# A minibinder against the IS66 accessory protein TnpB

The target is TnpB, an accessory protein of an IS66 family insertion sequence from Eubacteriales, or possibly one domain of it.

Target sequence: MVRSHAEWEMIIKEAYASGFPLKRWCREHDINYDTFKCAKRKLLEKGKLKFMDEKIRLPQAKGTGFVHLPVEDCRAFIVLKPIRGNLSFESMASIIWFDLNLPLIPGQIFFFISKNWKQIYALKICRNGYCLYSRKLEYGTFYWPISHCYGRDYMYRYEYDNLLKTIEN

The starting minibinder, 76 residues long: SSLLKKLLKEVIHMAFAFYKELEKVKDEKEREALAEKYKEEVVERIEKKIEKNNSKDITDEKKEKMVEQFDLMIEN

Predicted complex (target, then binder):
């Protein structure tokens, strides 16, 4: 099957945003992994995979317990300390208020991670309440600034896009 | 499982309700006065709950923090 460069760029972007190991993602989407690798190399050589180089600068975590993601029109926070599963909203609010010293303001999103790094929770603060979403990886783990990428002062845009899939639709 | 969790739930619900009412007031001075009134109501509710339950779980520090976070919520 011959795919255009634009089609391959979309496929590669979606694979990276999935949070899955690339080989497994390809298998689950009926894509030959060797073909995928070849397309990736060609597009990298041509500079056509700019999304892979896009970074979000992480503010230094100065013992605050969170990372504020300075992305456009979104007040997103990554809560660094893993939580036990099935925390109530009140327990999450207690963490935010007392441990993080942050208010609950409509438009905020707080990302929490399970202790095994495989389940993410997104708490979105709304005008008349909140929405709590969760997503679990069968394989792999989510990127979490303190646990996986010591010394990095950034995360890749596609890692952030993977977090956002937790609150899609 | 404690009085703290119940208070957090009540204070947060009050904050959302008061925030909704504050958005209806367009004059900044009136809004600020109403926000101060709501802060007083939150303090009264917290103190009554602590007194009614003869609580040992709610320190003055935690009480002050709840009021502070409430104030931050309705100011924004």
């Amino acid at each position: 099957m011959v795919r255009s460069h634009a089609e391959w760029e979309m496929i590669i972007k979606e694979a990276y945003a999935s949070g899955f190991p690339l080989k497994r993602w390809c298998r689950e989407h009926d894509i030959n992994y060797d073909t995928f690798k070849c397309a990736k190399r060609k597009l990298l050589e041509k500079g056509k995979l700019k999304f892979m180089d896009e970074k979000i600068r992480l503010p230094q975590a100065k013992g605050t317990g969170f990372v504020h993601l300075p992305v456009e029109d979104c007040r997103a926070f990554i809560v660094l300390k893993p939580i036990r599963g099935n925390l109530s909203f009140e327990s999450m609010a207690s963490i935010i208020w007392f441990d993080l010293n942050l208010p609950l303001i409509p438009g905020q999103i707080f990302f929490f991670i399970s202790k095994n790094w495989k389940q993410i929770y997104a708490l979105k603060i709304c005008r008349n309440g909140y929405c709590l979403y969760s997503r679990k990886l069968e394989y792999g783990t989510f990127y979490w600034p303190i646990s996986h990428c010591y010394g990095r002062d950034y995360m890749y845009r596609y890692e952030y896009d993977n977090l956002l899939k937790t609150i899609e639709n | 499982s404690s009085l703290l969790k119940k208070l957090l739930k009540e204070v947060i619900h009050m904050a959302f309700a008061f925030y909704k009412e504050l958005e209806k007031v367009k004059d900044e001075k009136e809004r600020e006065a109403l926000a101060e009134k709501y802060k007083e109501e939150v303090v009264e509710r917290i103190e009554k709950k602590i007194e009614k339950n003869n609580s040992k779980d709610i320190t003055d520090e935690k009480k002050e923090k709840m009021v502070e976070q409430f104030d931050l919520m309705i100011e924004n």

The target's site combines a helical face (Phe89, Glu90, Ala93, Ser94, Trp97, Phe98), a loop from Asn101 to Pro106, and another from Cys126 to Gly129 that leads into strand residue Tyr130. The binder meets it with helices 1 and 3. All structures and binding effects here are computed, and none has been measured. Each variant is built on, and compared with, the best design so far, called the template.

## The Trp97 face and its borders

The first variant carries Leu8→Glu in helix 1, where the leucine lies against target Ser94, Trp97 and Phe98. The substitution is predicted to destabilize the complex. No reliable pose emerges, probably because a carboxylate is costly to bury against two aromatic rings.

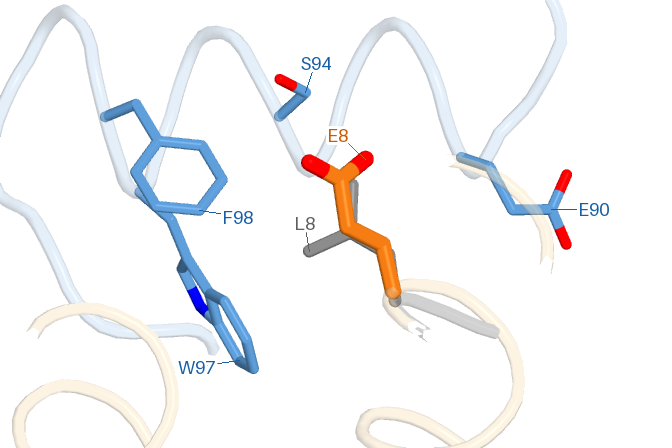
Leu8→Glu laid onto the template's pose, with the old side chain gray, the new one orange, and target Ser94, Trp97 and Phe98 blue. Throughout, dashed lines are the polar contacts of just the one model drawn; the text follows the consensus of the predictions, so the two can differ.

Next, Leu8→Ile comes with Tyr19→Asp and, in helix 3, Lys65→Gln and Gln69→Asp. Tyr19 touches target Pro106, Lys65 meets target Phe98 and hydrogen-bonds to Asn101, and Gln69 rests on target Trp97 and Pro103. In this variant, predicted recognition is poorer than in the template. Its placement is uncertain, and no single substitution can be blamed.

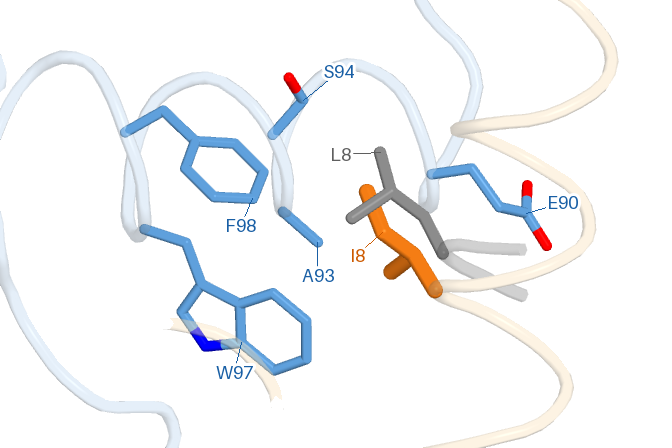
Leu8→Ile beside target Ser94, Trp97 and Phe98.

Another variant combines Leu8→Trp, Ile12→Asn, Lys62→Met and Phe70→Leu. Ile12, in helix 1, sits among target Phe89, Trp97 and Leu104, while the binder's Lys62 and Phe70 only graze target Phe98 and Trp97, respectively. The model suggests lower affinity than before and offers no dependable pose. A polar amide in Ile12's greasy surroundings is one plausible cost.

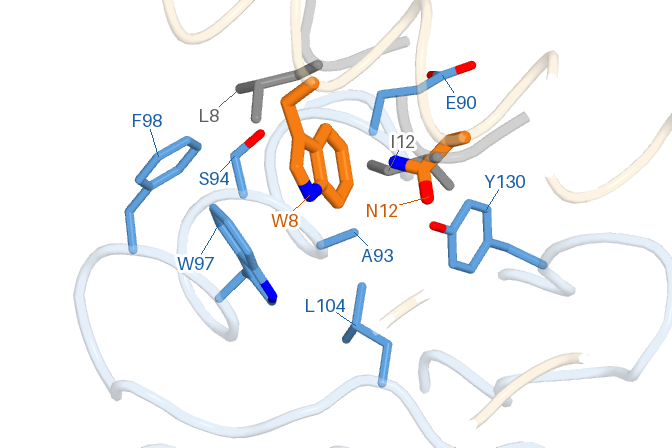
Leu8→Trp and Ile12→Asn with target Trp97, Phe98 and Leu104.

Tyr19→His, Lys65→Tyr, Gln69→Arg and Met73→Arg all alter residues facing the target's Asn101–Pro106 loop, where the methionine touches Leu104. Together they are computed to destabilize the complex. The geometry is unresolved, though two arginines may suit this largely nonpolar stretch poorly.

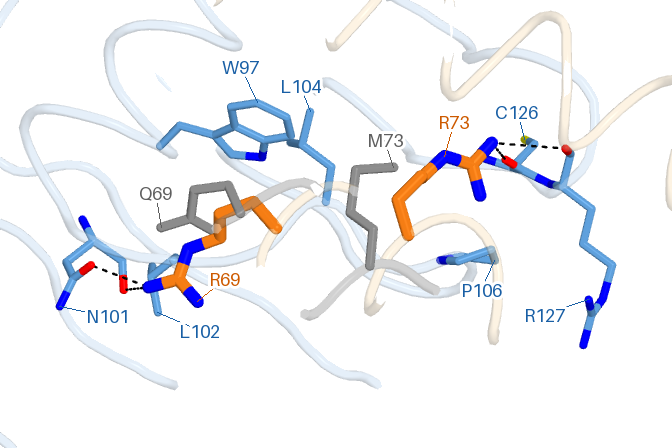
Gln69→Arg and Met73→Arg near target Trp97, Leu104 and Arg127.

Ile12→Val alone trims one carbon from the side chain touching target Phe89, Trp97 and Leu104. Predicted recognition falls below the template's, with no convincing pose. Since valine is also hydrophobic and β-branched, the likely problem is insufficient reach.

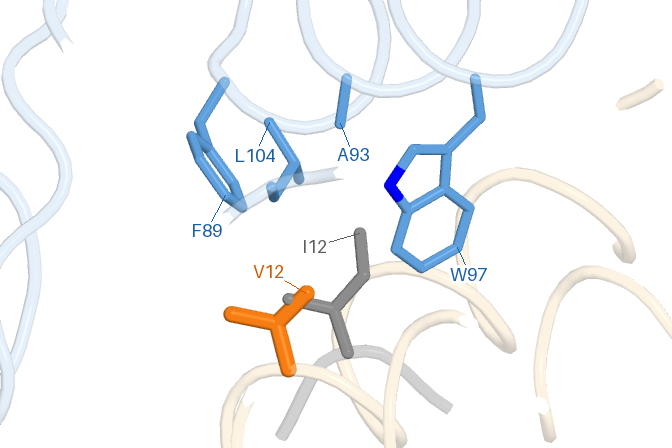
Ile12→Val among target Phe89, Ala93, Trp97 and Leu104.

Leu8→His, Gln69→Trp and Met73→Val change the binder's contacts around target Trp97, Pro103 and Leu104. The model suggests that they lower affinity. Without a trustworthy pose, losing the leucine and methionine packing is only a possible explanation.

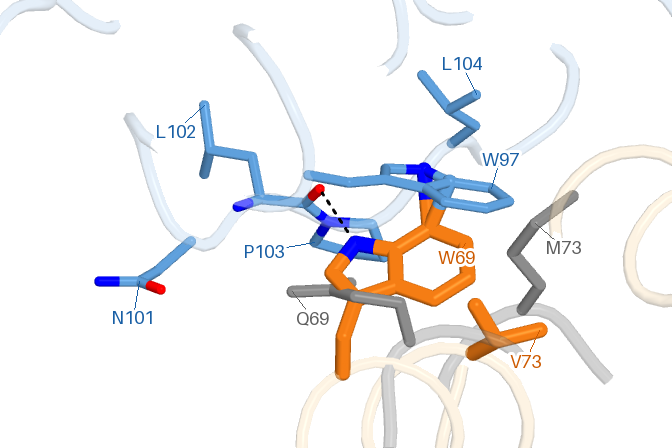
Gln69→Trp and Met73→Val beside target Trp97, Pro103 and Leu104.

## The rim and helix 3

Lys9→Glu, Phe70→Pro, Leu72→Gly and Asn76→Trp come together. Binder Lys9, Leu72 and Asn76 touch target Glu90, Pro103 and Ile105, respectively. The set is predicted to destabilize the complex, and the binder cannot be placed with confidence. Proline and glycine could weaken helix 3, and the glutamate could repel target Glu90.

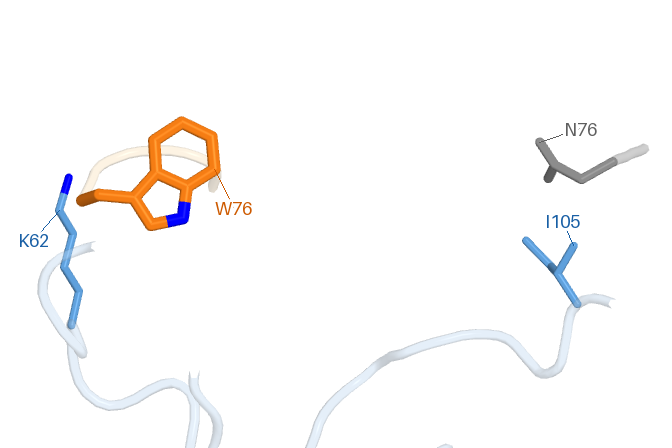
Asn76→Trp laid onto the template's pose, near the target's Lys62 and Ile105.

Gln69→Asp now appears alone, shortening and charging the side chain against target Trp97 and Pro103. Predicted recognition is about equal to the template's. Aspartate keeps both contacts and hydrogen-bonds to that tryptophan, while binder Tyr19 leaves target Pro106. Gain and loss may cancel, and the template keeps glutamine.

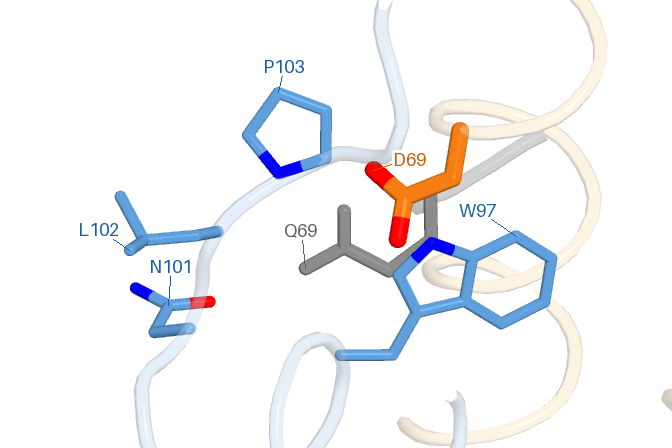
Gln69→Asp with target Trp97, Asn101 and Pro103.

Leu8→Arg and Lys9→His, facing the target helix, accompany Glu23→Gln, which replaces the salt-bridge partner of target Arg127. Modelled affinity is lower than before. No clear pose results; charge at position 8 and removal of the ion pair are both suspects.

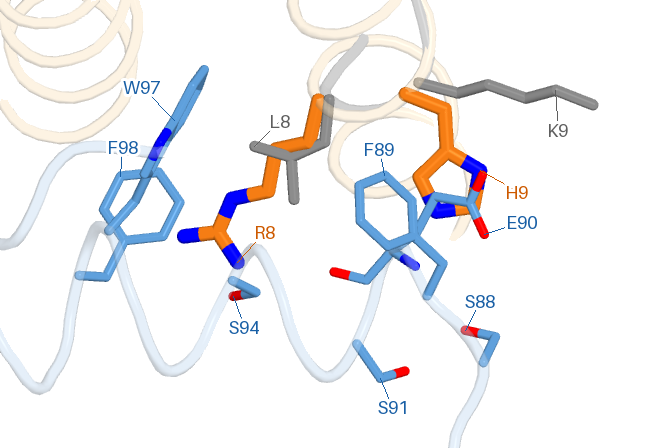
Leu8→Arg and Lys9→His laid onto the template's pose, near target Glu90, Ser94, Trp97 and Phe98.

## Around Phe89 and the two loops

Ile12→Trp enlarges the side chain between target Phe89, Trp97 and Leu104. The predicted stability of the complex is essentially unchanged. The indole gives up target Trp97 but reaches Ile125, Gly129 and Tyr130. Binder Lys5 and Phe16 pick up target Glu90 and Arg127, respectively, while binder Glu23 loses its salt bridge. There seems to be room for bulk here without net benefit, and isoleucine stays.

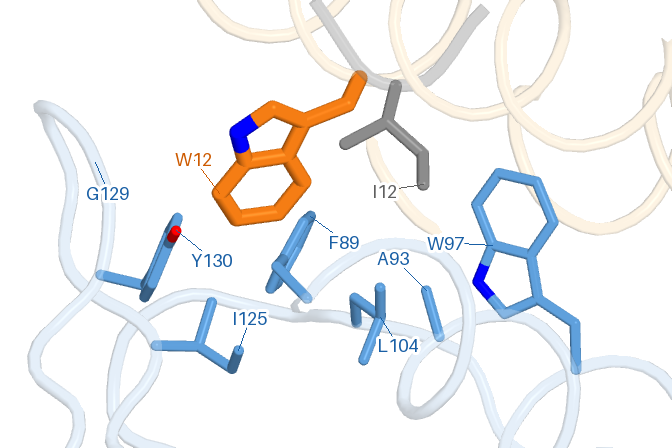
Ile12→Trp among target Phe89, Leu104, Ile125, Gly129 and Tyr130.

Phe16→Leu changes the helix 1 ring resting on target Gly129, and comes with Phe70→Leu and Met73→Tyr, near target Trp97 and Leu104. Computed recognition is poorer than in the template. There are no reliable contacts to explain why.

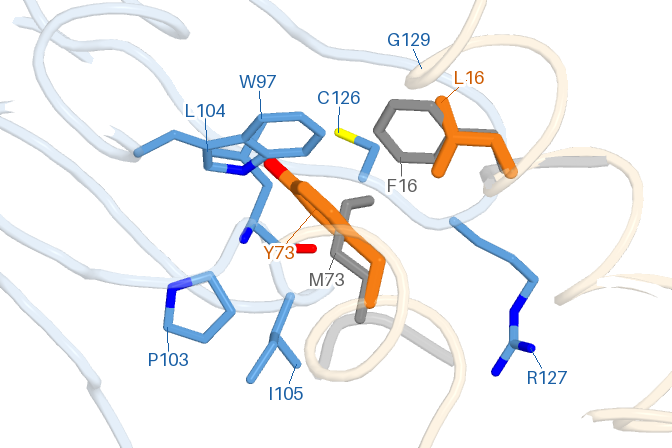
Phe16→Leu and Met73→Tyr laid onto the template's pose, near target Leu104, Arg127 and Gly129.

Phe16→Trp alone puts a larger ring at that contact with target Gly129. The model suggests far higher affinity than before. Trp16 lies against target Phe89, Gly129 and Tyr130 and hydrogen-bonds to the Cys126 backbone. Binder Gln69 also gains hydrogen bonds to target Trp97 and the Leu104 backbone.

The indole probably helps by offering both a broader surface and an NH donor that phenylalanine lacks. This apparently outweighs losing the binder's Glu23 salt bridge and its Tyr19 and Met73 contacts with target Pro106 and Leu104. This variant becomes the template.

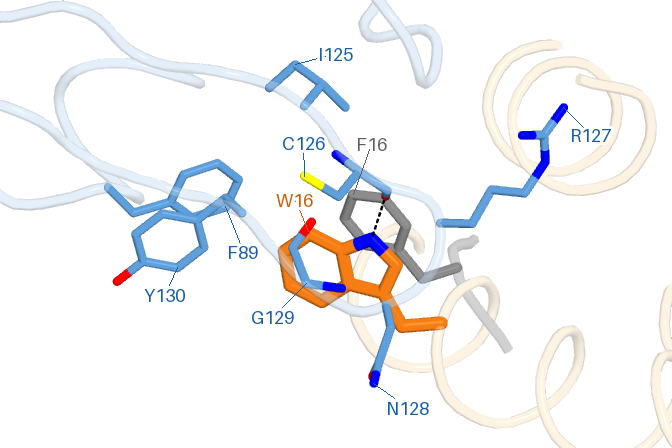
Phe16→Trp with target Phe89, Cys126, Gly129 and Tyr130.

Gln69→Tyr replaces the amide now bonded to target Trp97 and Leu104. The complex is predicted to be about as stable as before. Tyrosine lies along target Trp97 and Asn101 through Pro103, hydrogen-bonding to the Asn101 and Leu102 backbones, and helix 1 gains some packing. This looks like an even exchange, and glutamine remains.

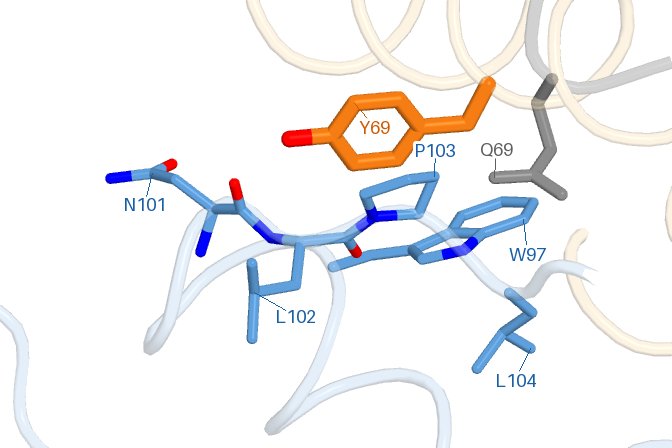
Gln69→Tyr beside target Trp97, Asn101, Leu102 and Pro103.

Ile12→Trp returns, now one helical turn from Trp16, in a template where the isoleucine touches target Phe89. Predicted recognition is far poorer than in the template. Trp12 reaches the same target residues as before, but Trp16 loses target Phe89, Gly129 and the Cys126 hydrogen bond, meeting Pro106 and Asn128 instead. The two indoles appear to compete for one patch, so a previously tolerated substitution becomes costly. It is not kept.

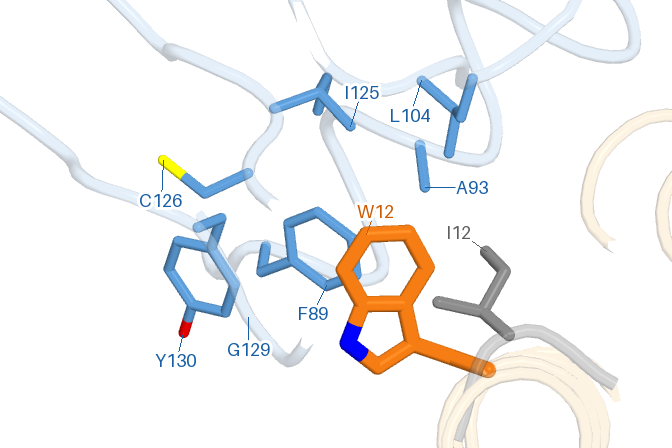
Ile12→Trp near target Phe89, Ile125, Cys126, Gly129 and Tyr130.

## Helix 1 along the target helix

Leu4→Pro and Leu8→Phe alter residues that currently touch target Phe98 and Trp97, respectively. They come with Lys20→Ala and Ile58→Val, at positions lacking any persistent target contact. The combination is predicted to stabilize the complex.

Phe8 spreads across target Ala93, Trp97, Phe98 and Leu104. Pro4 retains target Phe98, Ala20 brushes target Asn128, and Val58, in a binder loop, stays out of the interface. Binder Trp16 and Lys62 add contacts with target Asn128 and Trp97. Target Arg127 trades a hydrogen bond with binder Tyr19 for one with the Met73 backbone, and binder Asn76 leaves target Ile105. Wider aromatic packing by Phe8 is a reasonable explanation, although no variant isolates it. All four substitutions enter the template.

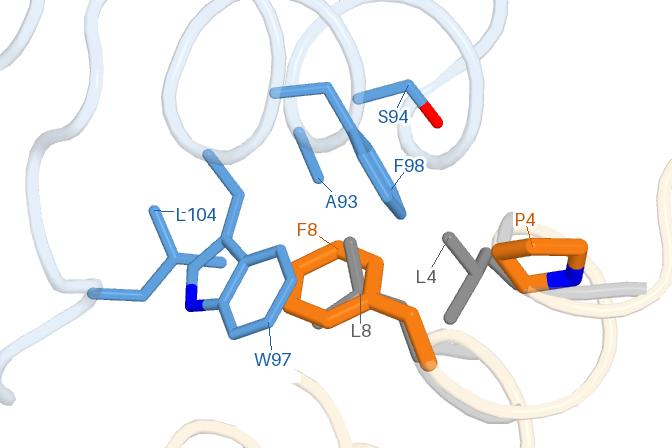
Leu8→Phe and Leu4→Pro with target Ala93, Trp97, Phe98 and Leu104.

Lys9→Ile, His13→Tyr and Lys62→Leu follow. Lys9 rests on target Glu90, which the histidine only skims, and Lys62 lies on target Trp97. The model suggests that they raise affinity. Tyr13 hydrogen-bonds to target Glu90, while Ile9 and Leu62 keep the lysines' partners. The binder's Met73 and Glu75 lose backbone hydrogen bonds to target Arg127. Tyrosine's longer reach and a greasier neighbour for the tryptophan may both help, but their shares cannot be separated. All three are carried forward.

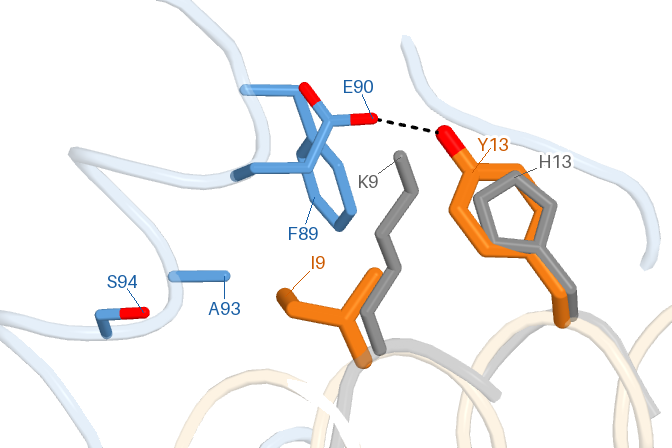
Lys9→Ile and His13→Tyr beside target Phe89 and Glu90.

## The interface as a whole

The best design carries Leu4→Pro, Leu8→Phe, Lys9→Ile, His13→Tyr, Phe16→Trp, Lys20→Ala, Ile58→Val and Lys62→Leu. It is predicted to bind far better than the start, with a confidently modelled interface.

Its sequence: SSLPKKLFIEVIYMAWAFYAELEKVKDEKEREALAEKYKEEVVERIEKKIEKNNSKDVTDELKEKMVEQFDLMIEN

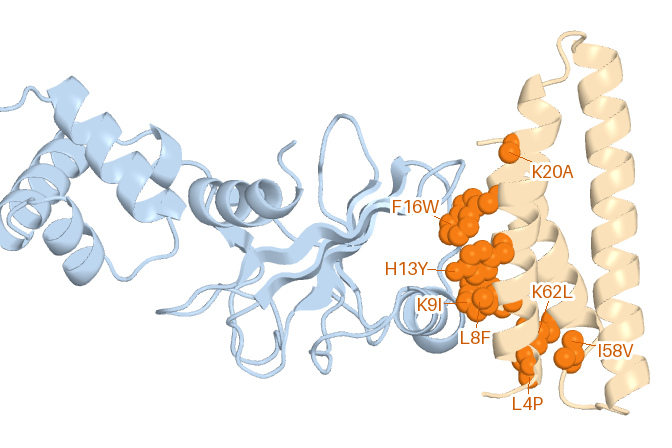
The whole final complex, with the target pale blue, the binder pale orange, and side chains that differ from the start as orange spheres.

The predictions most clearly favor tryptophan at binder position 16, packed against target Phe89 and Tyr130 and bonded to the Cys126 backbone, with isoleucine beside it at position 12. Around target Trp97 and Phe98, they favor a nonpolar cover, here including binder Phe8, Leu62 and Met66. At target Glu90, they favor binder Ile9 for packing and Tyr13 as a hydrogen-bond donor. The choices at positions 8, 9, 13 and 62 are supported only in combination. Position 69 is more permissive, accepting glutamine, aspartate or tyrosine, each able to hydrogen-bond to the target.

The predictions argue against glutamate at position 8, shortening Ile12, and pairing tryptophans at 12 and 16. More tentatively, they discourage other polar residues at 8 and 12, arginines at 69 and 73, and helix breakers within helix 3.